The target was a DUF1844 domain-containing protein from Planctomycetota.

Target sequence: MPATIQAPLDMVESIAAMRLPPKADGYLQNLMDRNNEGDLTEQEREELEALVEISETIALLRSQALDLLGRRP

Starting nanobody, numbered sequentially along the chain: QVQLQESGGGLVQAGGSLRLSCAASGRTSSLIAMGWFRQAPGKEREFVAAILLRAGITNYADSVKGRFTISRDNAKNTVYLQMNSLKPEDTAVYYCAASKGIRPGGSADYWGQGTQVTVSS

This is the structural model for those sequences.
Amino acid sequence: MPATIQAPLDMVESIAAMRLPPKADGYLQNLMDRNNEGDLTEQEREELEALVEISETIALLRSQALDLLGRRP
Amino acid sequence: QVQLQESGGGLVQAGGSLRLSCAASGRTSSLIAMGWFRQAPGKEREFVAAILLRAGITNYADSVKGRFTISRDNAKNTVYLQMNSLKPEDTAVYYCAASKGIRPGGSADYWGQGTQVTVSS
Repeated sequence: MPATIQAPLDMVESIAAMRLPPKADGYLQNLMDRNNEGDLTEQEREELEALVEISETIALLRSQALDLLGRRP
Repeated sequence: QVQLQESGGGLVQAGGSLRLSCAASGRTSSLIAMGWFRQAPGKEREFVAAILLRAGITNYADSVKGRFTISRDNAKNTVYLQMNSLKPEDTAVYYCAASKGIRPGGSADYWGQGTQVTVSS
């Protein structure tokens, strides 16, 4: 059985509310739109890959927190 | 390796709606993004819509913005394309696509076999 710990409810709720900061989210959206047009430099493509990885990591943590709170569909 | 299976295509009158589905099977945990491309006879394949599977961030070709919506159900490893206000110009074979990373020009690592959508005027 996996080990578990107790955690404060407000900590779990904070993780469930995590998002990319607005400026990073906006840049990510801009890079994704321009990627569809084939309009990225190599450096911009590397930045896109990094932002996607960060965004996906945050989304995974948020999903786990929501499951613990019983708030996922 | 990942297998993609599209469904939901068909014939519909202009102004109508269809919902496409794409179920992924195999080593799906490596996938970062899924989406849709389409190809009309005599034309090049073009990007339609994509979604980041965990983050839920979506993006669309200009020609379908406001009419099409991509969504996902990660529990079923399935993405959907809700197509509203269909036009004869939307007639094409629609391909589900999936990737393990972000690819230049919105290309993909895995492709489905395609499903025909025909919009009559």

All structures here were computer models of the target with its binder, and all binding outcomes were predicted from them rather than measured.

The first trial was N59->T in the binder's CDR2, where the asparagine hydrogen-bonded to target D33. The substitution was predicted to improve binding, and this design became the template for the next trial. Threonine kept that bond, added one to target N36 and rested against target M32. Its hydroxyl and methyl probably suited a spot where polar and nonpolar groups meet.

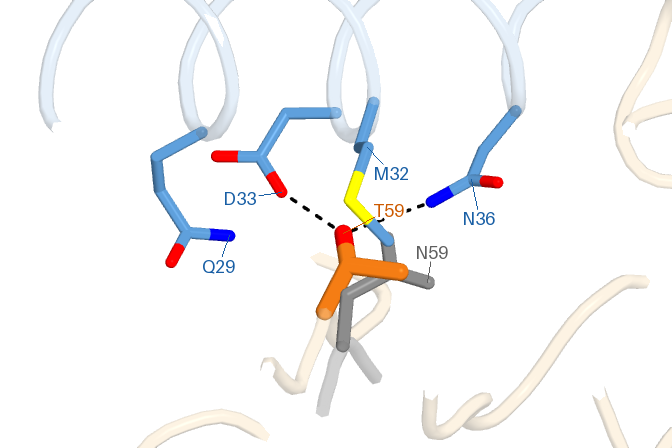
N59->T near target M32, D33 and N36, with the old side chain gray, the new one orange and target residues blue. Dashes in these pictures mark polar contacts in a single prediction; a bond that most other predictions lack is treated as absent in the text.

Next came A55->T in CDR2, whose alanine made a backbone hydrogen bond to target E56. The variant ranked far lower and was dropped. The model could not place it reliably on the target, perhaps because a branched side chain crowded that close backbone approach.

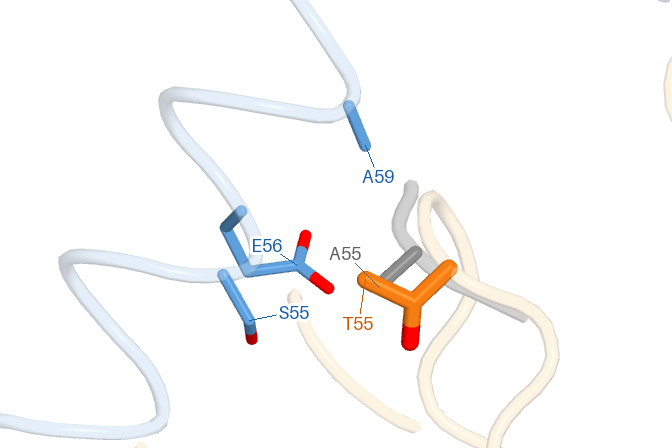
A55->T with target S55, E56 and A59.

In CDR3, I102->P replaced an isoleucine that lay against target L48 and V52 and bonded through its backbone to target R45. The prediction was essentially unchanged, so the template stayed. Proline kept the hydrophobic contacts and reached target E49, while the bond to R45 disappeared, as did binder P104's contact with it. Gains and losses may have cancelled.

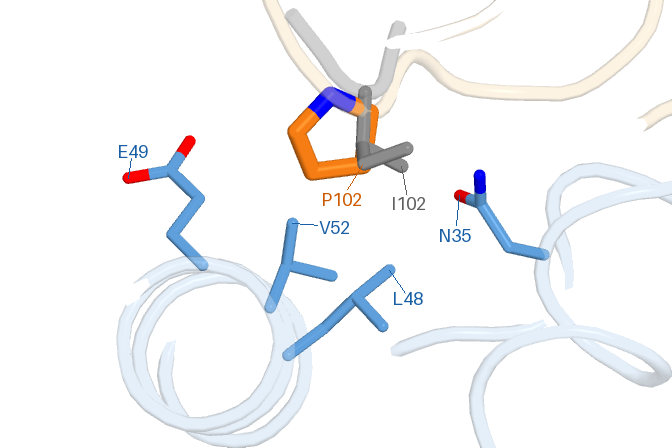
I102->P with target L48, E49 and V52.

A55->D put a short acidic side chain on the residue whose backbone bonded to target E56. By the model, this design was much less likely to bind, and it was set aside. No dependable complex emerged. Repulsion from E56 was plausible, although the neutral threonine had also fared badly.

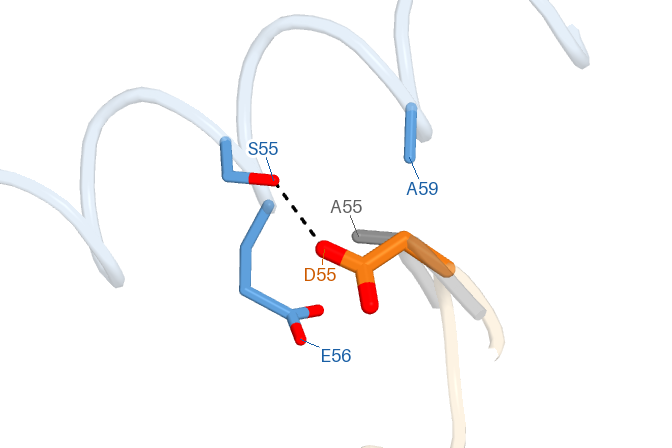
A55->D with target S55, E56 and A59.

A55->K offered a positive charge at the same backbone contact with target E56. It came out far behind in the prediction, with no trustworthy binding position, and was not kept. Since a complementary charge did no good, lack of room seemed a better explanation than charge.

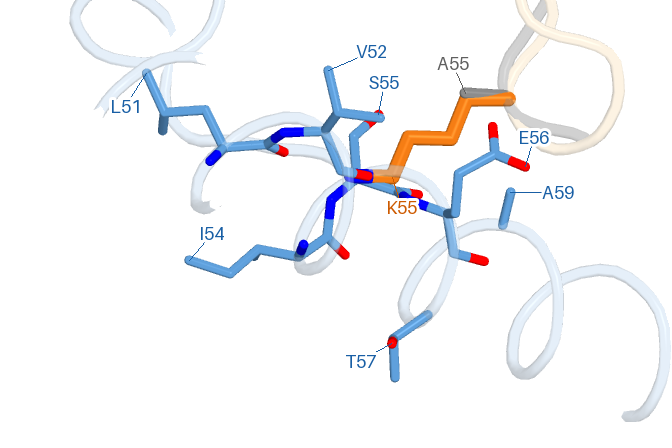
A55->K laid onto the earlier design's pose, with target V52, S55, E56 and A59.

A55->E tried a longer acid in place of the alanine bonded to target E56. This was predicted to impair binding severely, and alanine stayed. The binder's placement was again uncertain. Neutral, positive and negative replacements had all ranked far lower, suggesting a need for a very small residue.

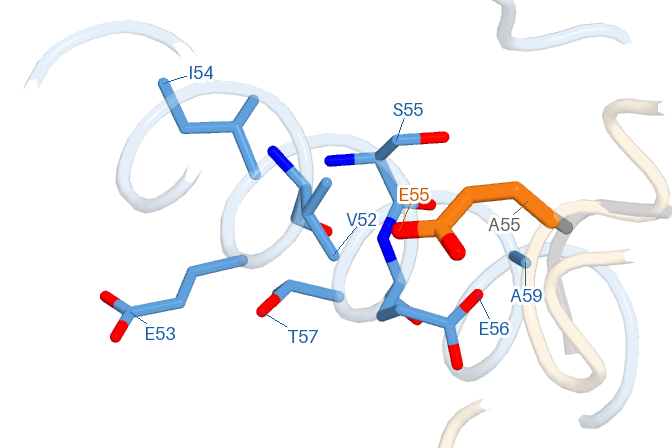
A55->E laid onto the earlier design's pose, with target V52, S55, E56 and A59.

R54->Y/T59->S/I102->V/G106->I altered CDR2 and CDR3 together. Binder R54 had leaned on target E56, T59 had engaged target M32, D33 and N36, I102 had met target R45, L48 and V52, and G106 had grazed target N35. The combination ranked far lower and was discarded. Without a reliable model of the complex, no single substitution could be blamed.

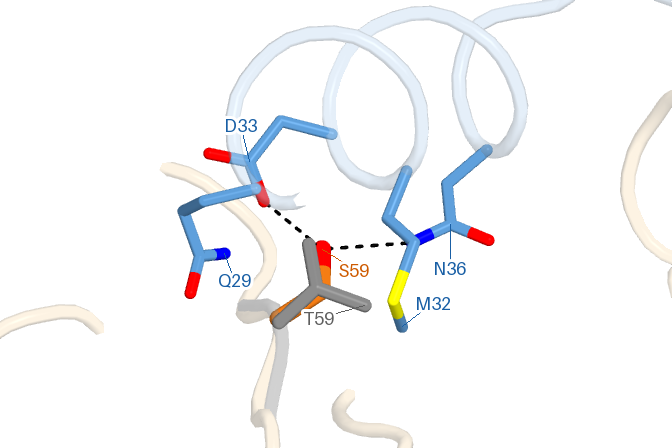
T59->S with target Q29, M32, D33 and N36.

L52->K changed a CDR2 leucine nestled against target M32 and V52. The variant was predicted to bind far more weakly and was dropped. The model found no convincing arrangement, probably because burying a charge against these hydrophobic residues is costly.

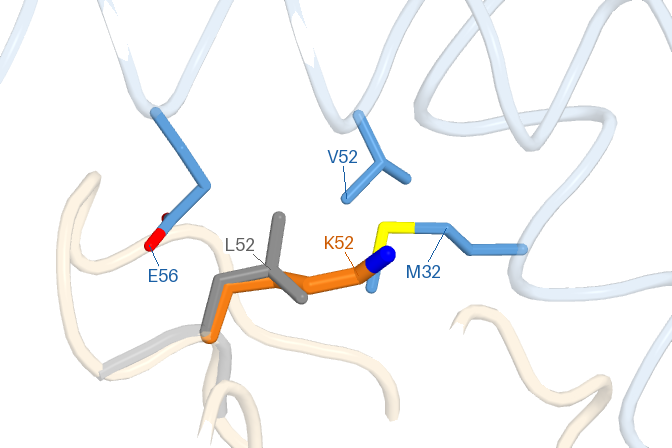
L52->K laid onto the earlier design's pose, with target M32, V52 and E56.

R54->H exchanged the CDR2 arginine lying against target E56. Histidine came out ahead in the prediction and entered the template. It kept that contact and added a backbone hydrogen bond to E56. The compact ring may have let the loop settle closer to the target helix.

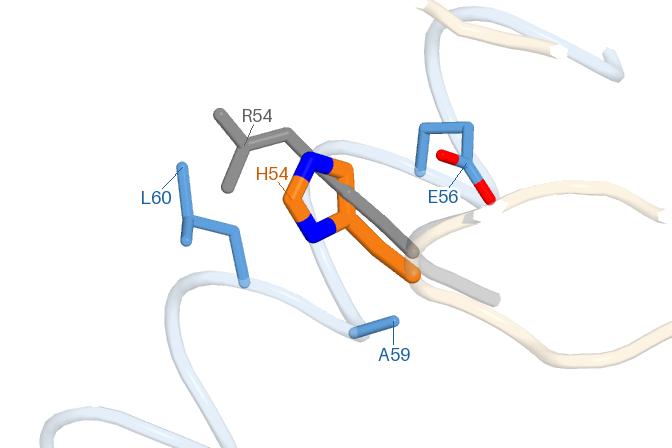
R54->H with target E56, A59 and L60.

R103->L, in CDR3, replaced an arginine whose backbone bonded to target N35. The design ranked lower and was not adopted. Leucine only brushed N35, while binder P104 took up a backbone bond to it and touched target N36, and framework Y60 gained a backbone bond to N36. The loop appeared to shift, but these contacts did not clearly explain the decline.

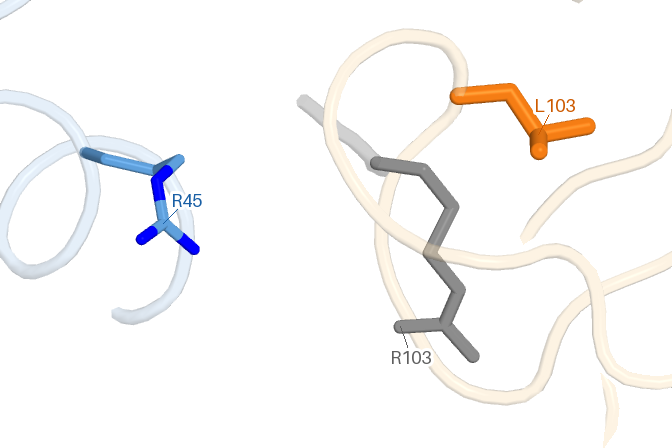
R103->L with target R45.

P104->F removed a CDR3 proline that rested on target R45. The model judged this variant much less likely to bind, so the template was unchanged. Phenylalanine lost R45 and scarcely reached target N35, although binder T59 gained contact with target N36 and binder I102 with target E49. In this loop, the ring apparently found no surface to lie on.

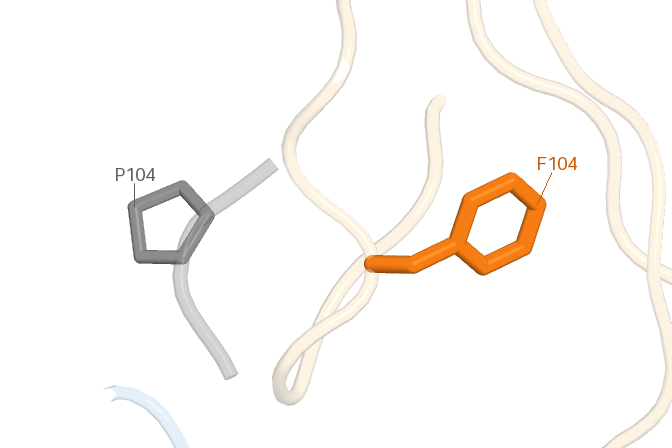
P104->F, with the old binder laid onto the new pose and no target residue near enough to draw.

I57->R changed a CDR2 isoleucine that touched target L28 and M32. It was predicted to bind more tightly and was carried forward. Arginine preserved both contacts, formed a salt bridge with target D25, and both lay along and hydrogen-bonded to target Q29. Binder Y60 also gained a backbone bond to target N36. Arginine's long stem could evidently stand in for isoleucine while its charged tip reached polar partners.

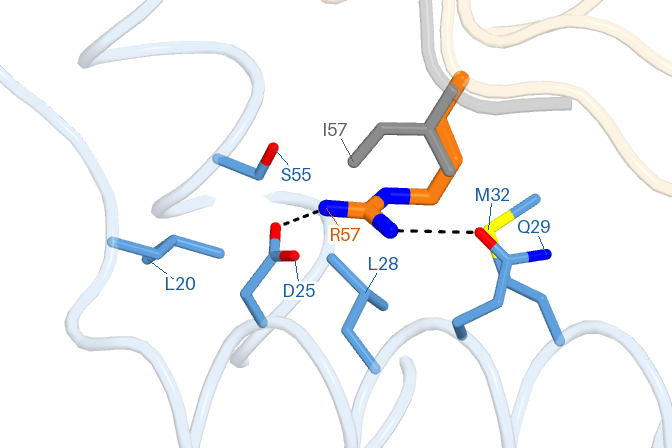
I57->R with target D25, L28, Q29 and M32.

I102->P/R103->L/P104->F/G105->P rewrote a stretch of CDR3. Binder I102 had sat against target L48 and V52, and R103's backbone had bonded to target N35. Binder P104 had only skimmed target N35 and R45, and G105 target N35 and N36. The set ranked higher and became the template.

P102 now covered target L48, E49 and V52, L103 kept the backbone bond to N35, F104 spread across target N35, R45, L48 and E49, and P105 rested on N35. In CDR2, L53 gained a backbone bond to target E56, and T59 pressed against target N36. Taken singly on earlier templates, P102 had been neutral, L103 unfavorable and F104 very unfavorable. The new prolines may have shaped the loop to present the aromatic ring, but G105->P was never tried alone, so the credit belonged to the set.

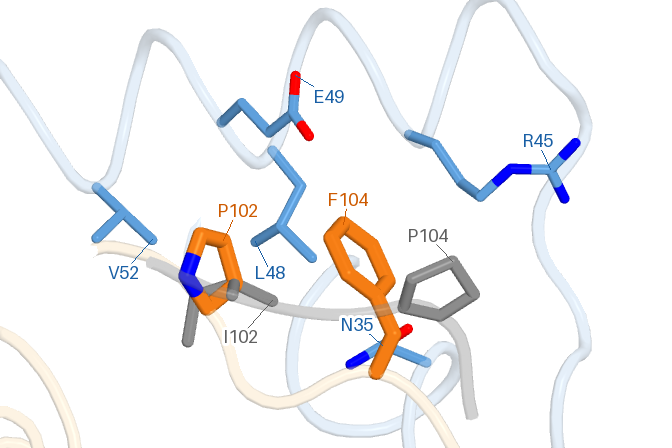
I102->P and P104->F with target N35, R45, L48, E49 and V52.

L52->V/H54->N/L103->H/F104->Y again involved both loops. Binder L52 had contacted target M32, V52 and E56, while H54 had bonded to E56 and lain against it and target A59 and L60. Binder L103 had bonded to target N35, and F104 had covered target N35, R45, L48 and E49. The prediction put this design far behind, and it was dropped. It had no credible placement on the target. Smaller or more polar side chains may have weakened the packing, but their effects could not be separated.

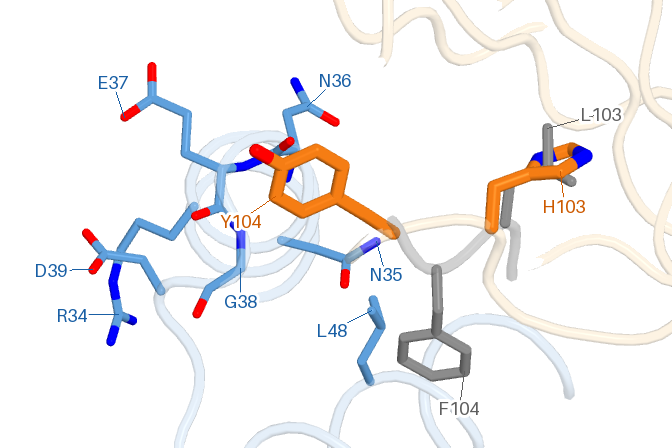
F104->Y and L103->H laid onto the earlier design's pose, with target N35, N36, E37 and L48.

H54->Y/A55->S/R57->I/F104->L changed the binder's H54 and A55, both bonded to target E56, along with R57, which spanned target D25, L28, Q29 and M32, and F104, which covered the patch around target L48. Binding was predicted to be greatly impaired, and the template stood. Y54 kept target E56 and L60 but lost A59, while the small S55 added a hydrogen bond to E56. I57 retained only target M32, L104 only target R45, and binder T59 no longer pressed against target N36. The losses at 57 and 104 were plausible causes, though neither was isolated here.

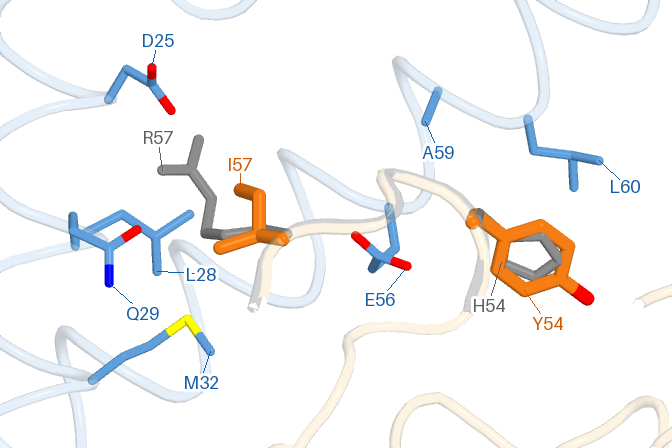
R57->I and H54->Y with target D25, L28, Q29, M32, E56 and L60.

L53->N replaced a CDR2 leucine whose backbone bonded to target E56. The variant ranked lower and was not kept. Asparagine made only glancing contact with E56, and binder F104 lost target L48. Leucine may therefore have helped hold the loops in position.

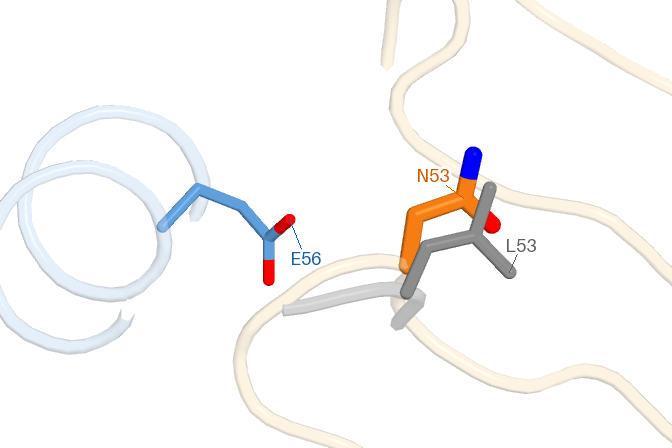
L53->N with target E56.

The best design overall was the template carrying R54->H/I57->R/N59->T/I102->P/R103->L/P104->F/G105->P. It ranked far higher than the starting nanobody, and its interface was modeled with confidence.

Final sequence: QVQLQESGGGLVQAGGSLRLSCAASGRTSSLIAMGWFRQAPGKEREFVAAILLHAGRTTYADSVKGRFTISRDNAKNTVYLQMNSLKPEDTAVYYCAASKGPLFPGSADYWGQGTQVTVSS

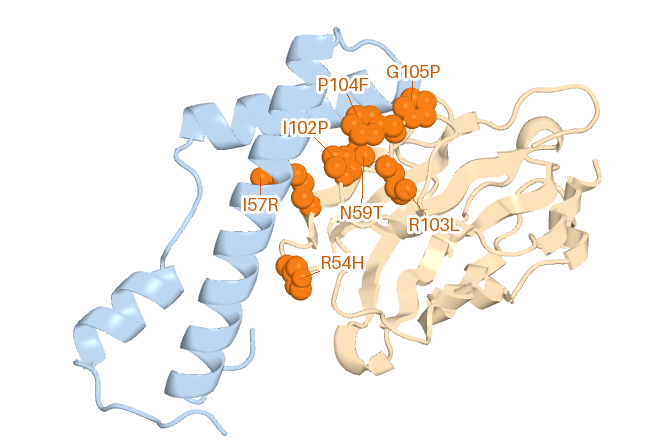
The final complex, with the target pale blue, the binder pale orange and side chains that differ from the start as orange spheres.

The predictions favored a binder that covered this target's hydrophobic helical surface and hydrogen-bonded along its edges. In CDR2, that meant a nonpolar leucine at 52 against target M32 and V52, followed by leucine, histidine and a very small residue at 53 to 55, with their backbones bonded to target E56. Position 57 did best with a long, positive side chain crossing target L28 to reach D25 and Q29, and position 59 with a small hydroxyl-bearing threonine beside target M32, D33 and N36. In CDR3, the model preferred P102, L103, F104 and P105 as a unit, laying rings over target L48 and its neighbors while keeping a backbone bond to target N35. It disfavored lysine at 52, asparagine at 53, branched or charged residues at 55, and L103 or F104 introduced without the rest of that loop.